Single-domain antibody variants against a bacterial BON domain-containing protein

Target, a bacterial BON domain-containing protein: MNSEIRMIAPFENESEVVKVDGLTVENRTDRVSIYGSVDLTLDRAGLLAARALKANVDAIVDSMEQRKDLPERIQLAPGKTVDNPFGSESN

Starting binder, a nanobody (numbered sequentially): EVQLVESGGGVVQPGGSLRLSCVASRIIFEFSNMAWYRQTPGNQRDWLATIAVDGSAVYADSVKGRFTVSRDNAKNTVYLQMNSLRPEDTALYYCRDLTTRYWGQGTLVTVSS

In silico complex, binder last:
């Protein structure tokens, strides 16, 4: 009788990893990485996966919206810039 | 319109317990993930816990082990059980519906020495 939904506490640690079917959700203090793929099939199993994904995304958005000083962008490790659609890499 | 009403706040001595309730209306509660926050004057709201539709929950480190969130989908209610209360837990406590992003009005908890 285990909980079916595993959630991260977004941006609260550097180590938490949960899986939603074929997706991996990796927590860090400055970002959450979501990678892989999932088919959200139109059945009970797909609904459970969709609910798990929704729970994690809801928590992420809520955490970000409550941040008083959310910057336009942050600097990331070399090799990729995370930005709004028109931003550019720096430093 | 969506309405969230917190209750159960009050005055309690350090080490005491309270159970807060948040009753939701006009949402499909069984499909909504919910969160609890608290706020002291002059500060931003601090996240405490999030509860998913199936009752799974995550907690802020500051309350882990002392606070427990639960939900009763039949009553459209989410609860926050607060144990081992400390003076720094004194705050206005809010629930939030993460689907519609509405806030409740808050319920005041005072932990007095």
């Amino acid at each position: 009788m285990n909980s079916e939904i595993r959630m991260i506490a977004p941006f609260e640690n550097e180590s938490e990893v949960v899986k939603v079917d074929g997706l991996t959700v990796e927590n860090r203090t400055d970002r959450v990485s979501i990678y892989g793929s999932v088919d959200l099939t139109l059945d009970r199993a797909g609904l459970l996966a969709a609910r798990a994904l929704k729970a994690n995304v809801d928590a992420i958005v809520d955490s970000m919206e409550q941040r008083k000083d959310l910057p336009e962008r942050i600097q990331l490790a070399p090799g990729k810039t995370v930005d709004n659609p028109f931003g550019s890499e720096s430093n | 319109e969506v309405q969230l009403v917190e209750s159960g706040g009050g005055v309690v001595q350090p080490g005491g317990s309270l159970r807060l309730s948040c009753v939701a209306s006009r949402i499909i509660f069984e499909f909504s993930n919910m969160a609890w926050y608290r706020q002291t004057p002059g500060n931003q709201r601090d996240w405490l816990a999030t509860i998913a539709v199936d009752g799974s929950a995550v907690y802020a480190d500051s309350v882990k082990g002392r606070f427990t969130v639960s939900r009763d989908n039949a009553k459209n209610t989410v609860y926050l059980q607060m144990n081992s209360l400390r003076p720094e837990d004194t705050a206005l406590y809010y629930c939030r519906d993460l689907t519609t992003r509405y806030w409740g009005q808050g319920t005041l908890v005072t932990v007095s020495s």

All structures and effects described here are computed predictions, and none has been confirmed by experiment.

1. Thr99→Trp. In the binder's CDR3, Thr99 hydrogen-bonds to the target's helical residue Lys54. Predicted binding is greatly reduced, and the starting binder remains the working design. The variant cannot be placed reliably, perhaps because a bulky indole replaces a small hydroxyl-bearing side chain.

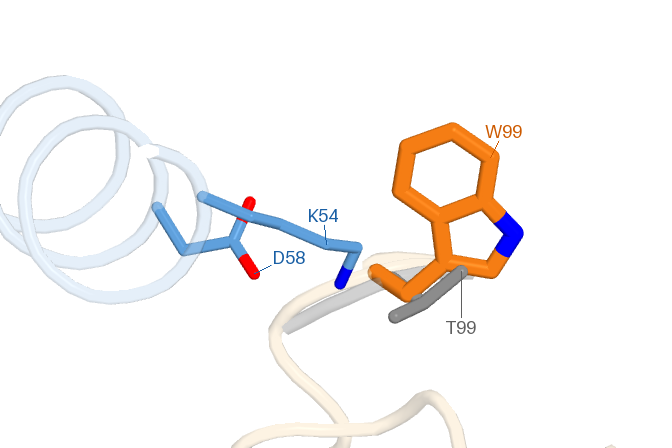
Thr99→Trp laid onto the earlier pose near target Lys54 and Asp58, with the old side chain gray, the new one orange and target residues blue. Throughout, dashed lines are the polar contacts of just the one model drawn; a bond that most other predictions lack is treated as absent in the text.

2. Arg96→Lys/Thr100→Asn. In CDR3, Arg96 forms salt bridges with target Asp62 and Glu65, while Thr100 has no consistent partner. The pair is predicted to be advantageous and enters the working design. Lys96 keeps only the Asp62 bridge, Asn100 remains free, and framework Gln44 now meets target Lys68. Keeping a positive charge probably suits this acidic surface, but neither change can be credited alone.

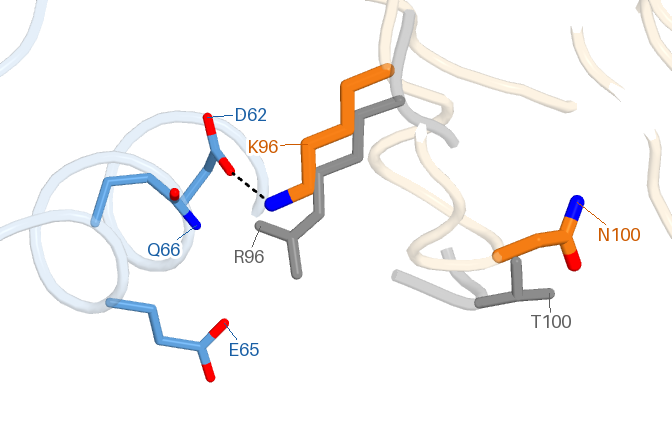
Arg96→Lys/Thr100→Asn with target Asp62, Glu65 and Gln66.

3. Ala57→Arg. Ala57 of CDR2 only grazes Met7 in the target's N-terminal loop. The result is a large predicted loss, and alanine stays. No dependable arrangement of the complex emerges. A long, charged side chain may fit poorly beside the methionine, although so faint an original contact explains little.

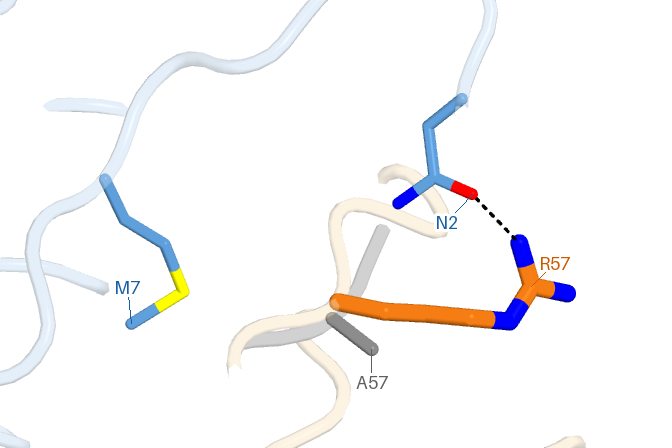
Ala57→Arg with target Asn2 and Met7.

4. Ser56→Gly. Ser56 of CDR2 rests against target Ile5 and hydrogen-bonds to its backbone. Predicted binding is improved, and Gly56 is carried forward. Glycine gives up the hydrogen bond and merely brushes target Ile5 and Met7, so its contacts do not account for the gain. Its small size or backbone freedom may let CDR2 settle against the target loop.

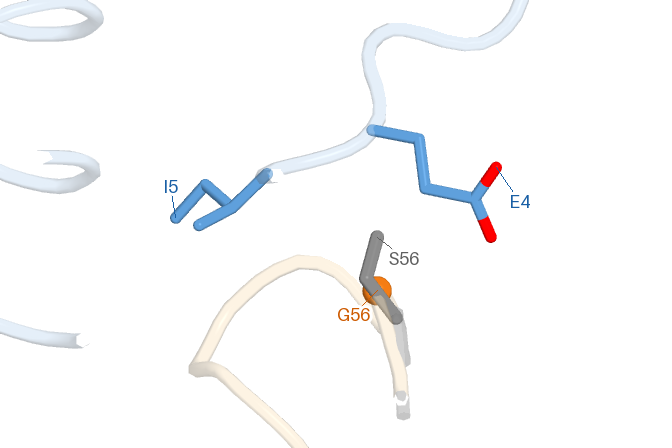
Ser56→Gly with target Glu4 and Ile5.

5. Phe31→Tyr/Gly56→Arg. Phe31 of CDR1 lightly contacts target Arg51 and Lys54, as Gly56 does target Ile5 and Met7. The variant comes out far behind in the prediction and is dropped. Its placement is uncertain. Arginine could crowd the target loop, but the added tyrosine hydroxyl may also contribute.

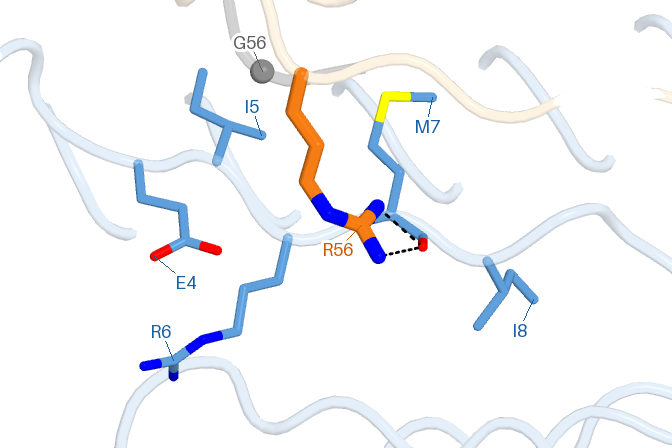
Gly56→Arg with target residues Glu4 through Ile8.

6. Ile51→Leu. Ile51 of CDR2 makes marginal contact with target Met7. The change is predicted to destabilize the complex and is not kept. Leu51 has no persistent target contact, and the binder's Thr99 loses a hydrogen bond it makes to target Asp58 in the working design. The altered branching may shift the binder's loops indirectly.

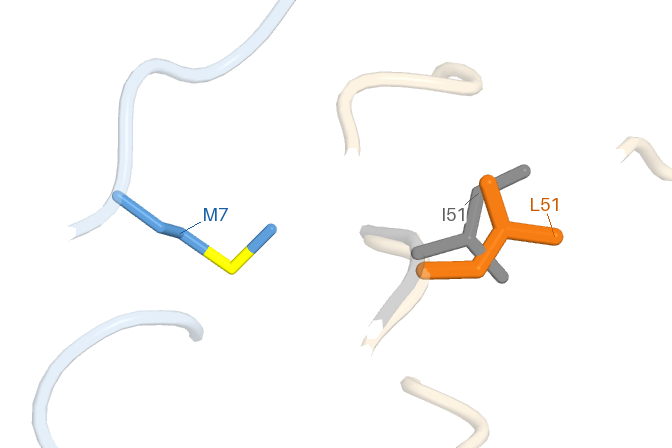
Ile51→Leu with target Met7.

7. Arg101→Lys. Arg101 of CDR3 forms a salt bridge with target Glu65. Predicted binding is essentially unchanged, and the working design retains arginine. Lysine makes the same bridge, suggesting that charge matters more here than the shape of the charged group.

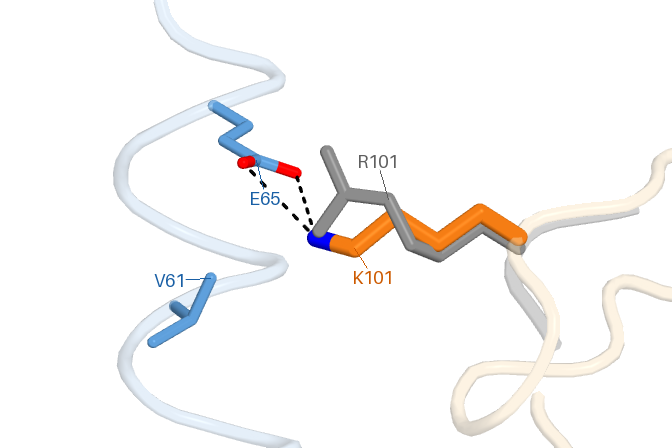
Arg101→Lys with target Val61 and Glu65.

8. Val53→Trp/Asp54→Val. In CDR2, Val53 lies against target Arg51, while Asp54 contacts target Ser3 and Ile5 and hydrogen-bonds to the backbone of Glu4 and Ile5. The pair is predicted to be severely damaging and is discarded. The binding geometry is unresolved. Valine cannot make side-chain hydrogen bonds and tryptophan adds considerable bulk, so either could be responsible.

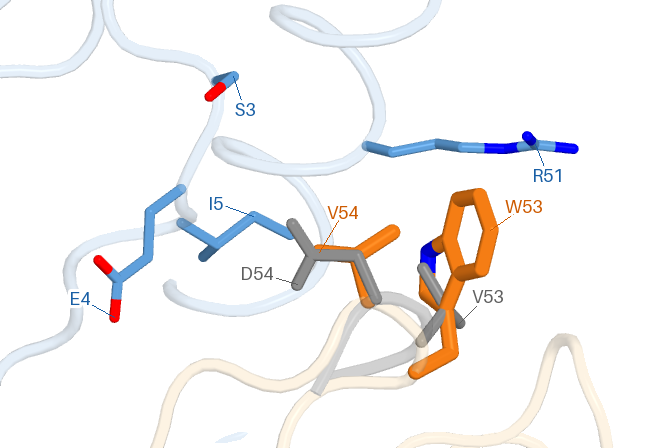
Val53→Trp/Asp54→Val with target Ser3, Glu4, Ile5 and Arg51.

9. Val53→Phe. This round alters only the binder's valine beside target Arg51. A large predicted loss follows, so Val53 stays. Phe53 reaches both Ile5 and Arg51 of the target, and binder Phe31 also leans on Arg51. However, binder Asp54 loses its hydrogen bond to the Glu4 backbone, Thr99 loses its bond to Lys54, and Gln44 leaves Lys68. The ring seems to gain local contact by displacing the wider interface.

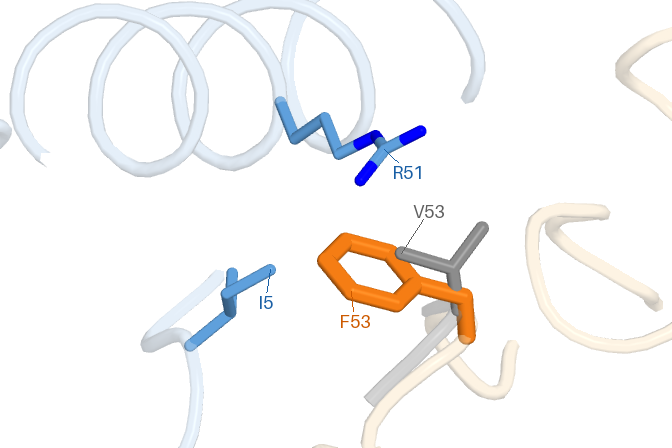
Val53→Phe with target Ile5 and Arg51.

10. Asp54→Asn/Lys96→Tyr. Binder Asp54 hydrogen-bonds to the backbone of target Glu4 and Ile5, and binder Lys96 pairs with target Asp62. Predicted binding is sharply reduced, and both changes are rejected. No trustworthy model of the complex results. Tyrosine cannot form the salt bridge, and neutral asparagine may accept backbone hydrogen bonds less well, but their effects cannot be separated.

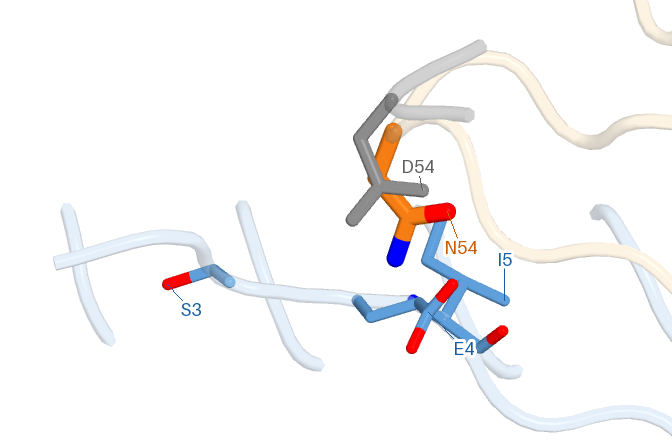
Asp54→Asn laid onto the earlier pose near target Ser3, Glu4 and Ile5.

11. Gly56→Leu. Gly56 of CDR2 skims target Ile5 and Met7. Leucine is predicted to destabilize the complex markedly, and glycine is retained. The binder finds no well-defined position despite these hydrophobic neighbors. Together with the serine and arginine variants, this suggests little room for a side chain, or a backbone shape that favors glycine.

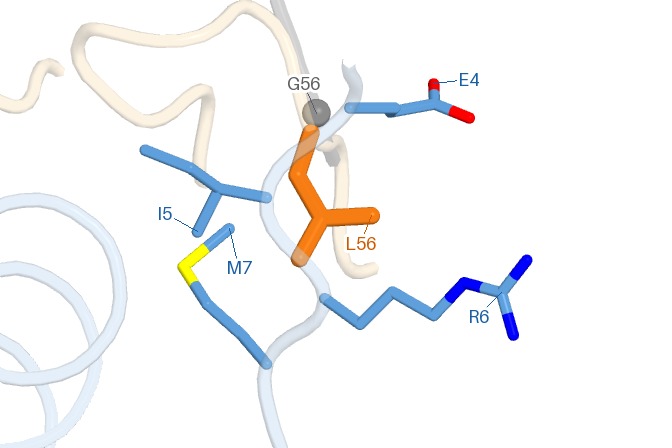
Gly56→Leu laid onto the earlier pose near target Glu4, Ile5, Arg6 and Met7.

12. Lys96→Ile. Lys96 supplies the CDR3 salt bridge to target Asp62. The variant falls far behind in the prediction and is set aside. Its orientation on the target is unreliable. Isoleucine, like the earlier tyrosine, lacks the charge shared by lysine and arginine, which points to a need for a cation facing this aspartate.

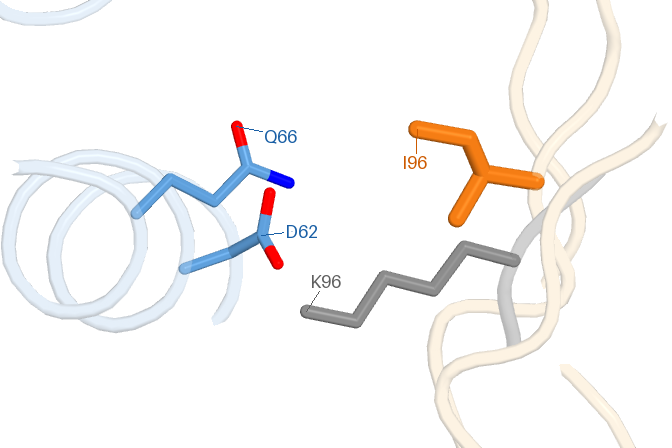
Lys96→Ile with target Asp62 and Gln66.

13. Asn33→Tyr. Asn33 of CDR1 sits against target Ala55 and hydrogen-bonds to Asp58 on the same helix. The change is predicted to be highly damaging, leaving the working design as it is. No convincing complex is obtained. Tyrosine can donate a hydrogen bond, but is probably too long for a position so close to the helix.

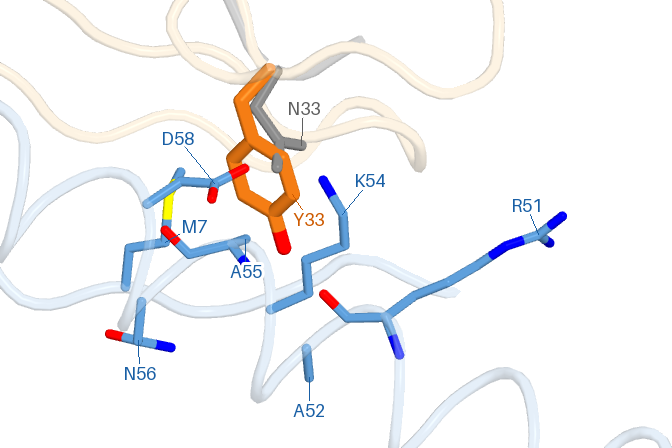
Asn33→Tyr laid onto the earlier pose near target Met7, Arg51, Lys54, Ala55 and Asp58.

14. Thr99→Ile. Thr99 of CDR3 hydrogen-bonds to target Lys54 and Asp58 in the working design. Predicted binding is strongly reduced, so threonine stays. The variant's placement is doubtful. Isoleucine keeps the β-branch but, like tryptophan, is larger and lacks a hydroxyl, suggesting that these charged partners favor a small polar residue.

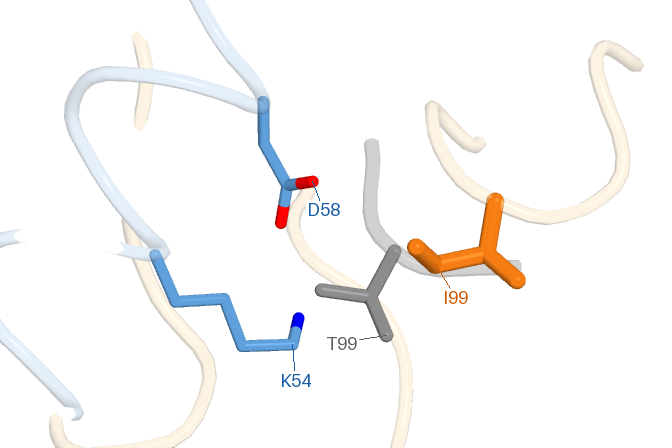
Thr99→Ile with target Lys54 and Asp58.

15. Ala52→Ile. Ala52 of CDR2 nestles against target Ile5 and Met7. The change brings a large predicted loss and is not adopted. The binder no longer settles into a credible position. The methyl group probably fills the available space already, so extra hydrophobic bulk would push the partners apart.

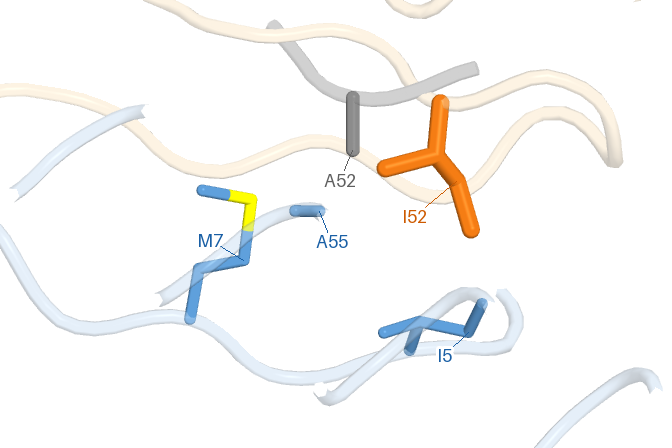
Ala52→Ile with target Ile5, Met7 and Ala55.

16. Leu98→Ile. Leu98 of CDR3 lies across target Asp58 and Asp62. Isoleucine comes out ahead in the prediction and joins the working design. It touches the same residues, so the contacts offer no clear explanation. Its β-branch may fit the helix surface better or steady CDR3.

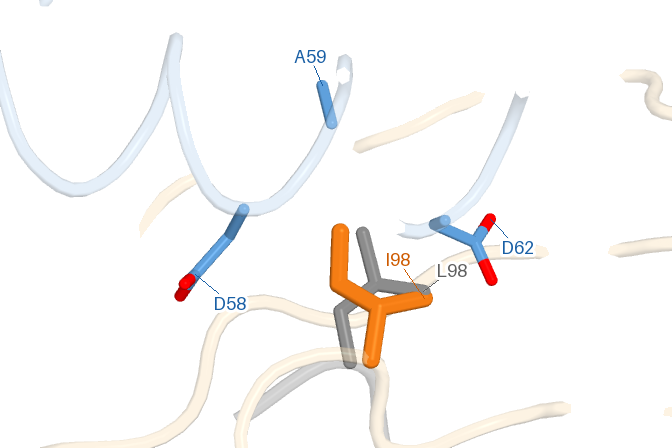
Leu98→Ile with target Asp58, Ala59 and Asp62.

The best design overall carries Ser56→Gly/Arg96→Lys/Leu98→Ile/Thr100→Asn. It has a confidently modelled interface, and its predicted binding is greatly improved over the starting binder.

Final binder: EVQLVESGGGVVQPGGSLRLSCVASRIIFEFSNMAWYRQTPGNQRDWLATIAVDGGAVYADSVKGRFTVSRDNAKNTVYLQMNSLRPEDTALYYCKDITNRYWGQGTLVTVSS

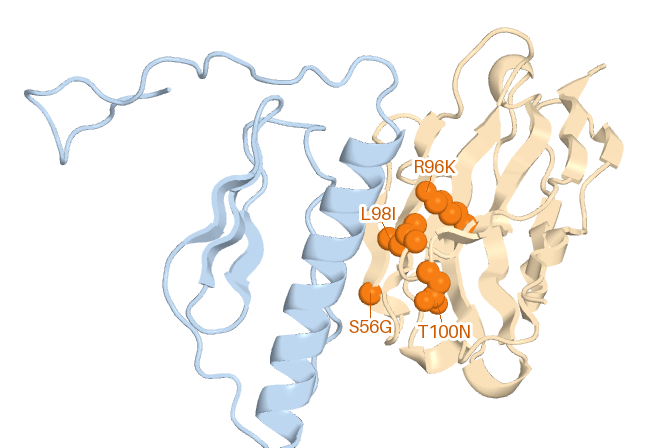
The whole final complex, with the target pale blue, the binder pale orange and side chains that differ from the start as orange spheres.

Along the target's helix, the predictions favor positive charges and compact side chains. Binder position 96 calls for a cation facing target Asp62, and either arginine or lysine at 101 serves target Glu65. The small polar Asn33 and Thr99 hydrogen-bond to target Asp58, with Thr99 also reaching Lys54, while position 98 favors isoleucine over leucine. Framework Tyr37 hydrogen-bonds to target Asp62 and, with Trp103, contacts Gln66, although neither binder residue is varied here.

Against the target's N-terminal loop, the predictions favor a close-fitting CDR2, with alanine at 52, glycine at 56 and Asp54 bonded to the Ile5 backbone. Asp54 is altered only in paired changes, so its individual importance is less certain. Binder Trp47, Thr50 and Val58 cover target Met7 to Ala9 and Glu12. The changes to avoid, according to the predictions, are added bulk at binder positions 33, 52, 53, 56, 57 and 99, leucine at 51, and loss of the positive charge at 96.